How does a binder grip a surface where greasy side chains lie among charged ones? This site on chicken RecQ-mediated genome instability protein 2 sets helical valine, methionine and leucine beside a row of glutamates, with strands and lysines nearby. Covering the hydrophobic part risks burying charges without partners.

Here is the target: MAGEAASPPLKVLAAQLRAAGRGAGGTWRLSRTETGRAPLCLRAVWMQGTVLQVERGGGGSARLRDGSGHFTVLGVEDVPRGRPCLSAGKYVMVMGMVRACSPEPVLRAIKMTDLSENPVHEEMWGLEVEELHRVIP

And here is our starting nanobody: QLQLVESGGGLVQAGGSLRLSCTASGSTGVMGWFRQGPGKEREFVAVISSLSGRTYYVDSVKGRFTISRDNAKNTLYLQMNSLKSEDTAVYYCAAVLYGDGDVKSYWGKGTRVTVSS

Structure prediction before any mutation:
């Protein structure tokens, strides 16, 4: 539990992760030079997207898209409520650890939520990500 | 538990205007308006960010509807101009809150808008 409150998951879009730079010690960082703010560290992230392809076995994986690009989520069957999300066409929320950023972002799932029944989530996600990035010092 | 209460709906002739309001019981992030017409599924209308004021609209209302908010009053507005019969619907205020590795959505009870020809 120590450190969890000091490093909350960052809300991001796939294109932002794909463009992330590598910092010292193997960490990934998201540049904010267009707003003049310090880079954001990428460890745990929140992402949303529509499931395009699924692979069962080996902990299960899914390839997703948001409005900005594609990303892959690993270990879907290993987390609570992950198995129902492993179906093409579902719109899902993923909290996960960044494993790779390019050529396509890859996350290891920590928590997943099926958001398919409520369209509000998809419509609001882009503005939610943008607003957070504009207010974080 | 966040509560959202809409008001301002009513009967209006085509070409007319209405202003909807939604008061939230506490601070919110991104908020928006959705609507559900007779025999249709609930559809997105407009969304506004909490701080930057950036907005997004469904194409069918662009140029006619304006979403805005007053953060001091926790109130969301929808100014609806040049109303058409297809705008007839129950209009719902919505907010999404994130916390503790989860996400929750909140909806108002809705306010009815009827556009007569």
């Amino acid at each position: 539990m120590a450190g969890e409150a000091a490093s909350p998951p960052l809300k991001v879009l796939a294109a932002q992760l794909r463009a992330a730079g590598r910092g010292a010690g193997g960490t990934w960082r998201l540049s904010r030079t267009e707003t003049g703010r310090a880079p954001l560290c990428l460890r745990a992230v929140w992402m949303q997207g529509t499931v395009l392809q699924v692979e069962r076995g080996g902990g299960g994986s899914a390839r997703l898209r948001d409005g900005s690009g594609h990303f892959t989520v690993l270990g879907v069957e290993d987390v609570p409520r992950g198995r129902p999300c492993l179906s093409a066409g579902k719109y899902v929320m993923v909290m996960g650890m960044v494993r790779a950023c390019s050529p396509e972002p890859v996350l290891r799932a920590i928590k997943m939520t099926d958001l398919s029944e409520n369209p509000v989530h998809e419509e609001m996600w882009g503005l939610e990500v943008e607003e957070l990035h504009r207010v974080i010092p | 538990q966040l509560q959202l209460v809409e008001s301002g709906g009513g009967l209006v002739q085509a070409g007319g205007s209405l202003r909807l309001s939604c008061t939230a019981s506490g601070s919110t992030g991104v908020m928006g308006w959705f609507r559900q017409g007779p025999g249709k599924e609930r559809e997105f209308v407009a969304v506004i960010s909490s701080l930057s004021g950036r907005t997004y609209y469904v194409d069918s209302v662009k140029g006619r509807f304006t979403i805005s908010r007053d953060n001091a009053k926790n109130t969301l507005y929808l100014q609806m101009n040049s109303l058409k019969s297809e705008d007839t619907a129950v209009y719902y205020c919505a907010a999404v809150l994130y916390g503790d590795g989860d996400v929750k959505s909140y909806w108002g009870k809705g306010t009815r808008v009827t556009v007569s020809s």

Every structure and outcome reflects a computed view of the interface, with nothing measured in a lab. Numbering runs sequentially along each chain. Substitutions are always in the binder, and the partners they touch are the target's.

We begin with L51S, Y98W and S105A. L51 lies against target E131 and V135, Y98 touches K11, Q48, M93, W125 and E128, and S105 hydrogen-bonds to N118. The prediction: a far better binder than the start. S51 adds a side-chain hydrogen bond to E131, W98 reaches W46 and bonds to E128 instead of Q48, and A105 rests on N118 and H121. The larger ring may fill its site better, though the credit is shared. This becomes the working design.

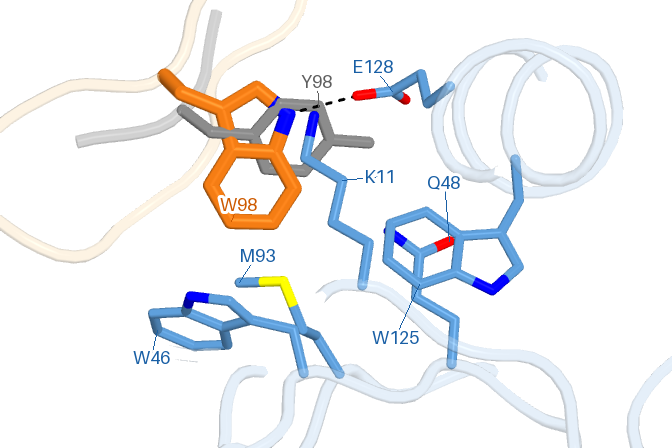
Y98W, old side chain gray and new orange, with target K11, W46, Q48, M93, W125 and E128 in blue. In every panel, a dashed line is a polar contact in that particular model; the text goes by what most predictions agree on, which may be fewer bonds.

Next come V30A, V47L and A105N. Both valines touch target M124 and L127, while A105 meets N118 and H121. Binding is predicted to trail the working design's by a wide margin. The mutant cannot be placed reliably, so its contacts offer no explanation.

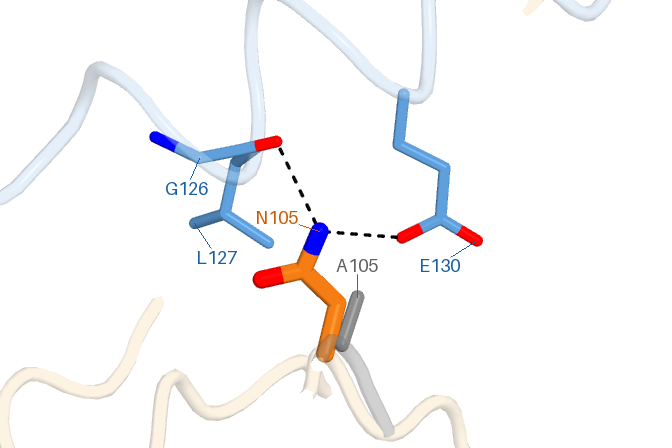
A105N, with the old binder laid onto the new pose, near target G126, L127 and E130.

Now take V30P, S50W and V103P. V30 touches target M124, L127 and E128, S50 bonds to E131, and V103 covers M93, L115 and H121. This mutant is expected to bind more tightly. P30 shifts toward E131, W50 keeps only the backbone bond, P103 retains its partners, and binder S52 gains a bond to E130. The prolines may stiffen their loops. We carry all three forward.

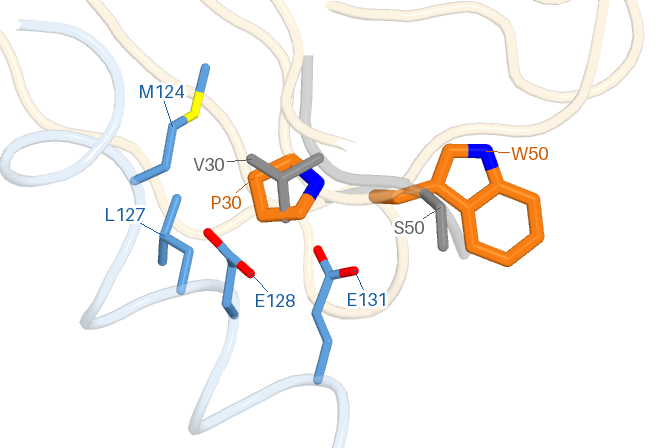
V30P and S50W beside target M124, L127, E128 and E131.

P103E puts a charge where proline touches target M93, L115 and H121. The prediction: on par with the working design. E103 forms a salt bridge with K11 but sits near E128, so attraction and repulsion may cancel. Proline stays.

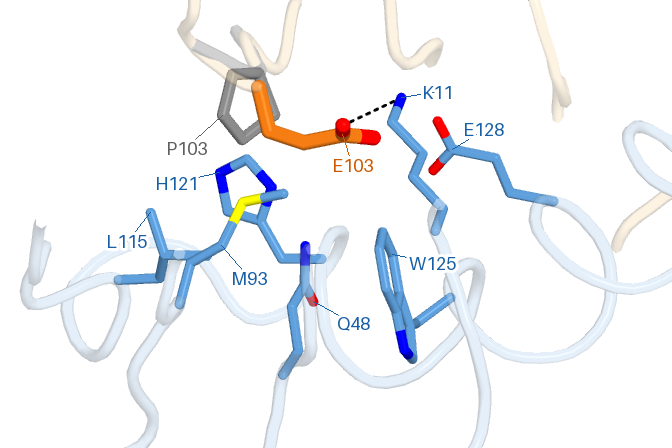
P103E among target K11, M93, L115, H121 and E128.

Consider W50Y, S51Y and A105S, where the old residues contact target E131, R134 and N118 respectively. Computed binding resembles the working design's. Y50 keeps the backbone bond, Y51 spreads over E131, R134 and V135, and S105 bonds to N118. Hydrogen bonds lost from binder S49 and S52 may offset these gains, and we adopt nothing.

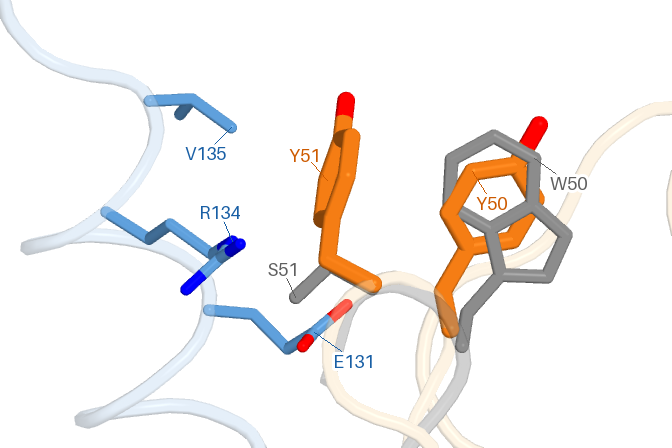
S51Y and W50Y with target E131, R134 and V135.

W50R replaces a tryptophan whose backbone bonds to target E131. In the model, this mutant should bind more tightly. R50 only grazes E131, but neighboring binder S51 now bonds to it through both backbone and side chain. The benefit may lie in how the loop settles. R50 joins the working design.

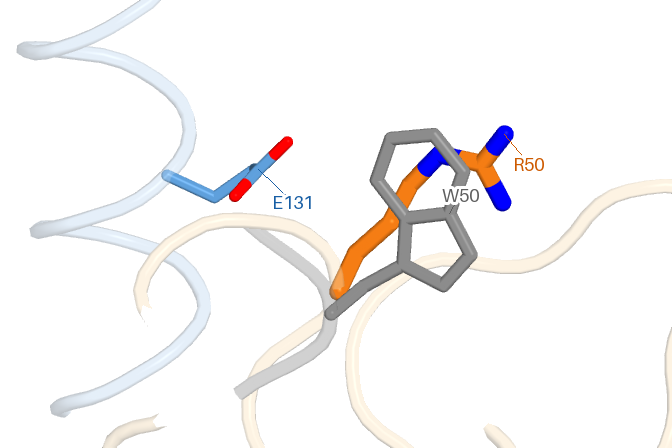
W50R beside target E131.

R54Y changes an arginine that lies along target L127 and salt-bridges E130. The prediction: a poorer binder. Y54 keeps L127 but loses E130, suggesting that the charge pair matters. We keep arginine.

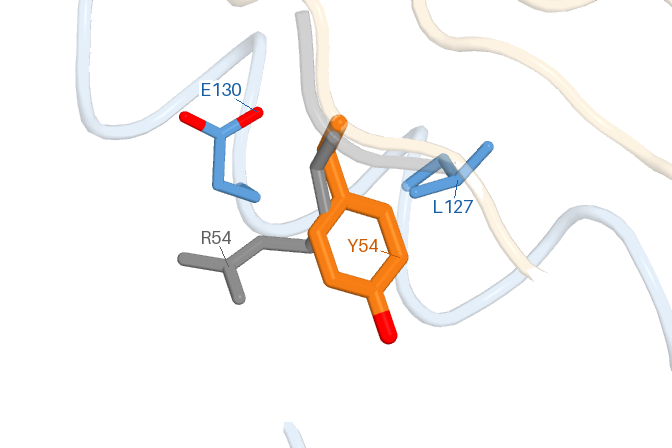
R54Y with target L127 and E130.

Now R54Y comes with S52E and P103V. R54 and S52 both engage target E130, S52 also touches R134, and P103 covers M93, L115 and H121. Predicted binding falls far behind the working design's. E52 finds no stable partner, Y54 lacks the salt bridge, and V103 keeps proline's contacts. Losing both polar links to E130 is a plausible cause.

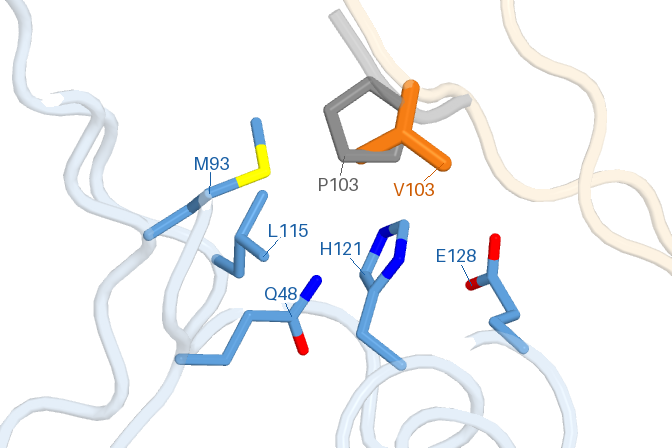
P103V near target M93, L115 and H121.

Take S51F, S52E and A105S. The serines bond to target E131 and E130 respectively, and A105 touches N118. This mutant is expected to bind less tightly. F51 loses the side-chain bond, E52 pairs with R134 but approaches E131, and S105 makes only glancing contact. An acid beside an acid may contribute to the loss.

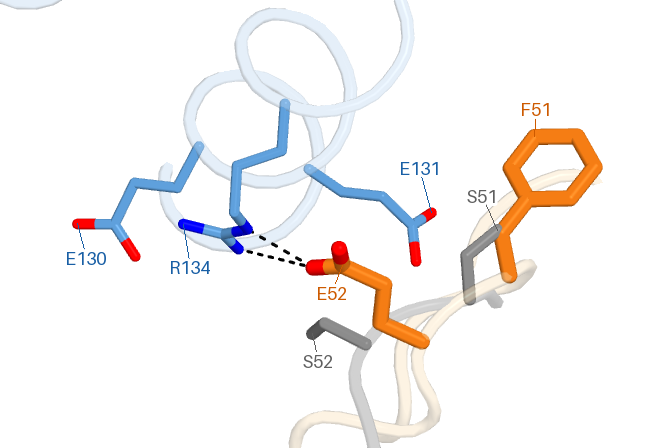
S52E and S51F with target E130, E131 and R134.

W98Y restores tyrosine where tryptophan touches target K11, W46, M93 and W125 and bonds to E128. The prediction: a weaker binder than the working design. Y98 rests only against W125 and E128. The indole probably wins by spanning the pocket while donating a hydrogen bond.

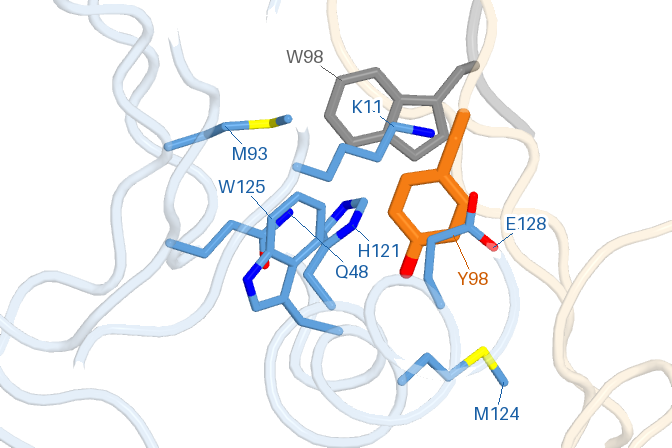
W98Y among target K11, M93, W125 and E128.

Next are S52G, R54Y and D102Y. S52 and R54 hold target E130, while D102 salt-bridges R81 and K111 and bonds to T113. Binding is predicted to trail the working design's. G52 merely brushes E131, Y54 bonds to R134, and Y102 lies on R81, M93 and T113. The new packing apparently cannot repay the lost charge pairs.

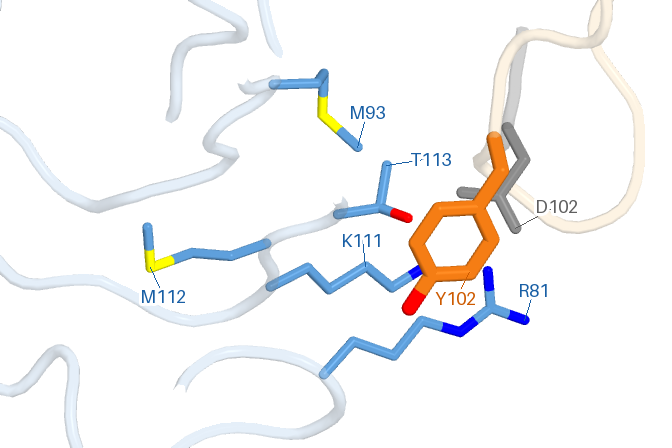
D102Y with target R81, M93, K111 and T113.

A105S alone adds a hydroxyl to a residue resting on target N118. In the model, this mutant should bind less tightly. S105 gains a hydrogen bond to N118, yet binder S52 loses its hold on E130 and R134. The new bond may not cover the cost of stripping water from the hydroxyl.

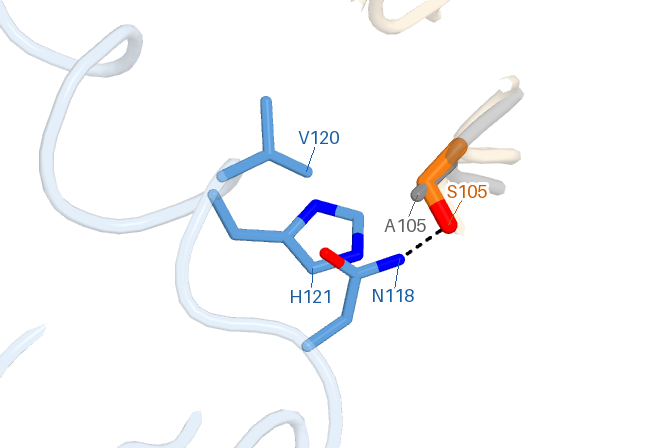
A105S beside target N118, V120 and H121.

R50Y swaps a residue that hardly reaches target E131. The prediction: level with the working design. Y50 leans on E131, while binder S49 and Y56 slip off L127. Positive charge therefore seems dispensable here, though R50 stays.

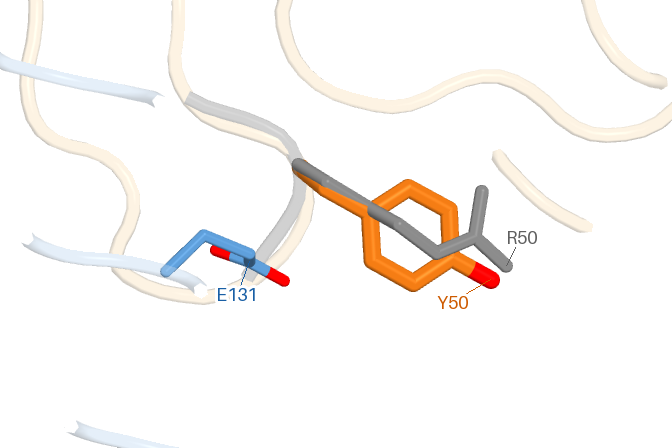
R50Y beside target E131.

Now combine S51F, P103V and A105S. S51 bonds to target E131, P103 covers M93, L115 and H121, and A105 meets N118. Computed binding falls far short of the working design's. F51 loses the side-chain bond, V103 keeps the same partners, and S105 scarcely makes contact. Weaker polar anchoring and a looser loop may compound the cost of A105S.

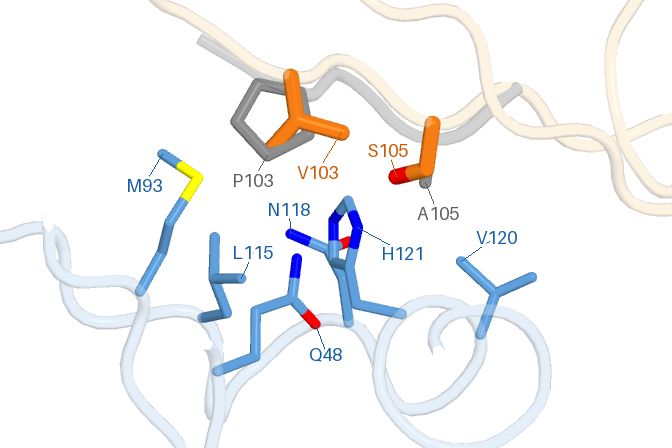
P103V and A105S with target M93, L115, N118 and H121.

Consider S52G, V96T and D100E. S52 contacts target E130 and R134, V96 sits on V120 and H121, and D100 skims K111. This mutant is expected to bind much less tightly. G52 and E100 have no lasting partners, and T96 meets V120 and M124. A hydroxyl on that greasy patch could hurt, as could the lost E130 bond.

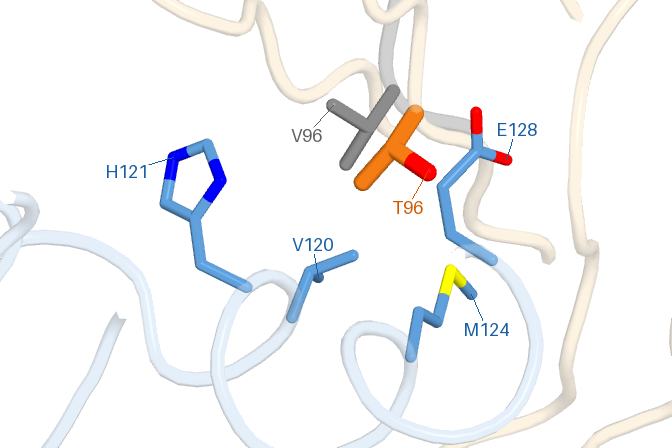
V96T among target V120, H121, M124 and E128.

Then come Y56M, A94I and G101T. Y56 rests on target L127, A94 just reaches V120 and M124, and G101 brushes W46, M93 and K111. The prediction: a far poorer binder. I94 presses on V120 and M124, T101 remains marginal, and binder positions 49, 54 and 56 all lose L127. Added bulk may shift the binder, but no single substitution can be blamed.

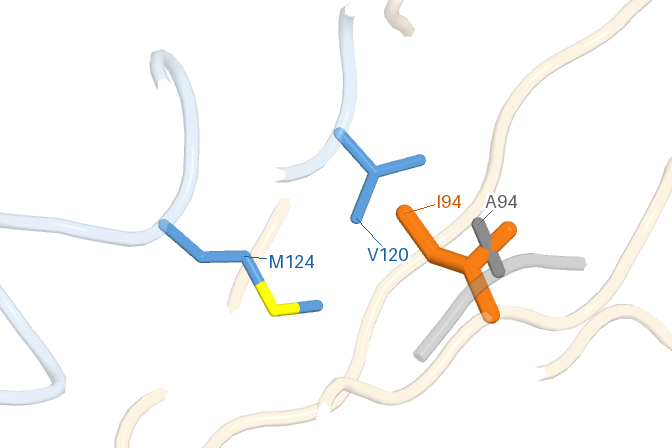
A94I against target V120 and M124.

Take S49T, R54Y and D102L. S49 touches target L127, R54 pairs with E130, and D102 with R81 and K111. Predicted binding lags far behind the working design's. T49 bonds to E131, Y54 bonds to R134, and L102 lies on W46 and M93. The missing salt bridges probably outweigh these gains.

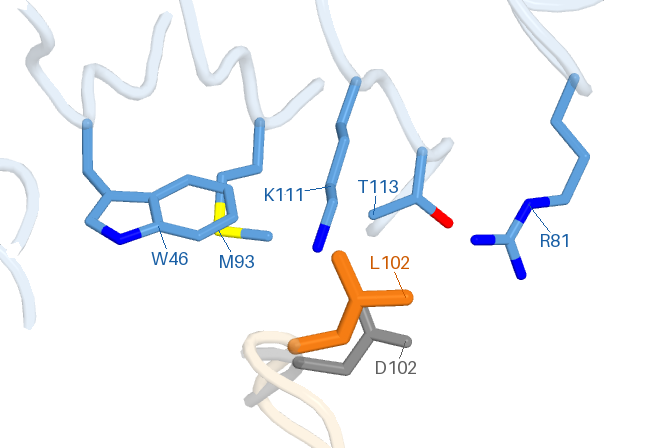
D102L with target W46, R81, M93, K111 and T113.

The best design is thus the one reached with W50R, predicted to bind far better than the start. Relative to that start, it carries V30P, S50R, L51S, Y98W, V103P and S105A.

Its sequence is: QLQLVESGGGLVQAGGSLRLSCTASGSTGPMGWFRQGPGKEREFVAVISRSSGRTYYVDSVKGRFTISRDNAKNTLYLQMNSLKSEDTAVYYCAAVLWGDGDPKAYWGKGTRVTVSS

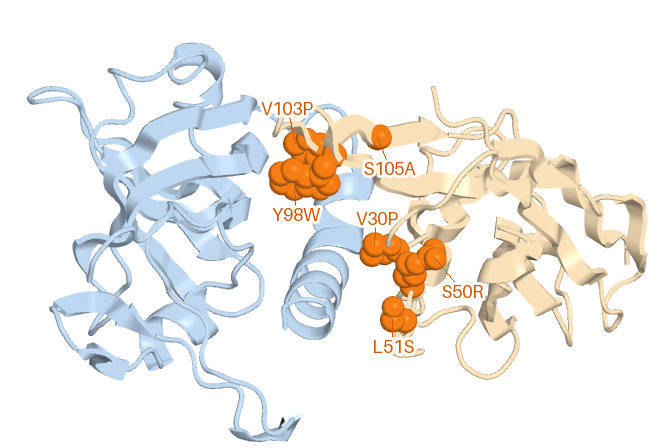
The final complex, target pale blue and binder pale orange, with side chains that differ from the start as orange spheres.

So what does this target want? The predictions favor hydrophobic cover for target V120, M124 and L127, supplied by binder F34, V47, Y56, V96 and W107. Single substitutions support tryptophan at binder position 98, arginine at 54 facing target E130, and alanine over serine at 105. Grouped substitutions suggest, less firmly, serines at 51 and 52 for the target's glutamates, aspartate at 102 for target R81 and K111, and prolines at 30 and 103. Position 103 also tolerates glutamate, and 50 accepts arginine or tyrosine. The predictions discourage trading salt bridges for bulk, and hint against an acid at 52, a large residue at 94 or a polar one at 96.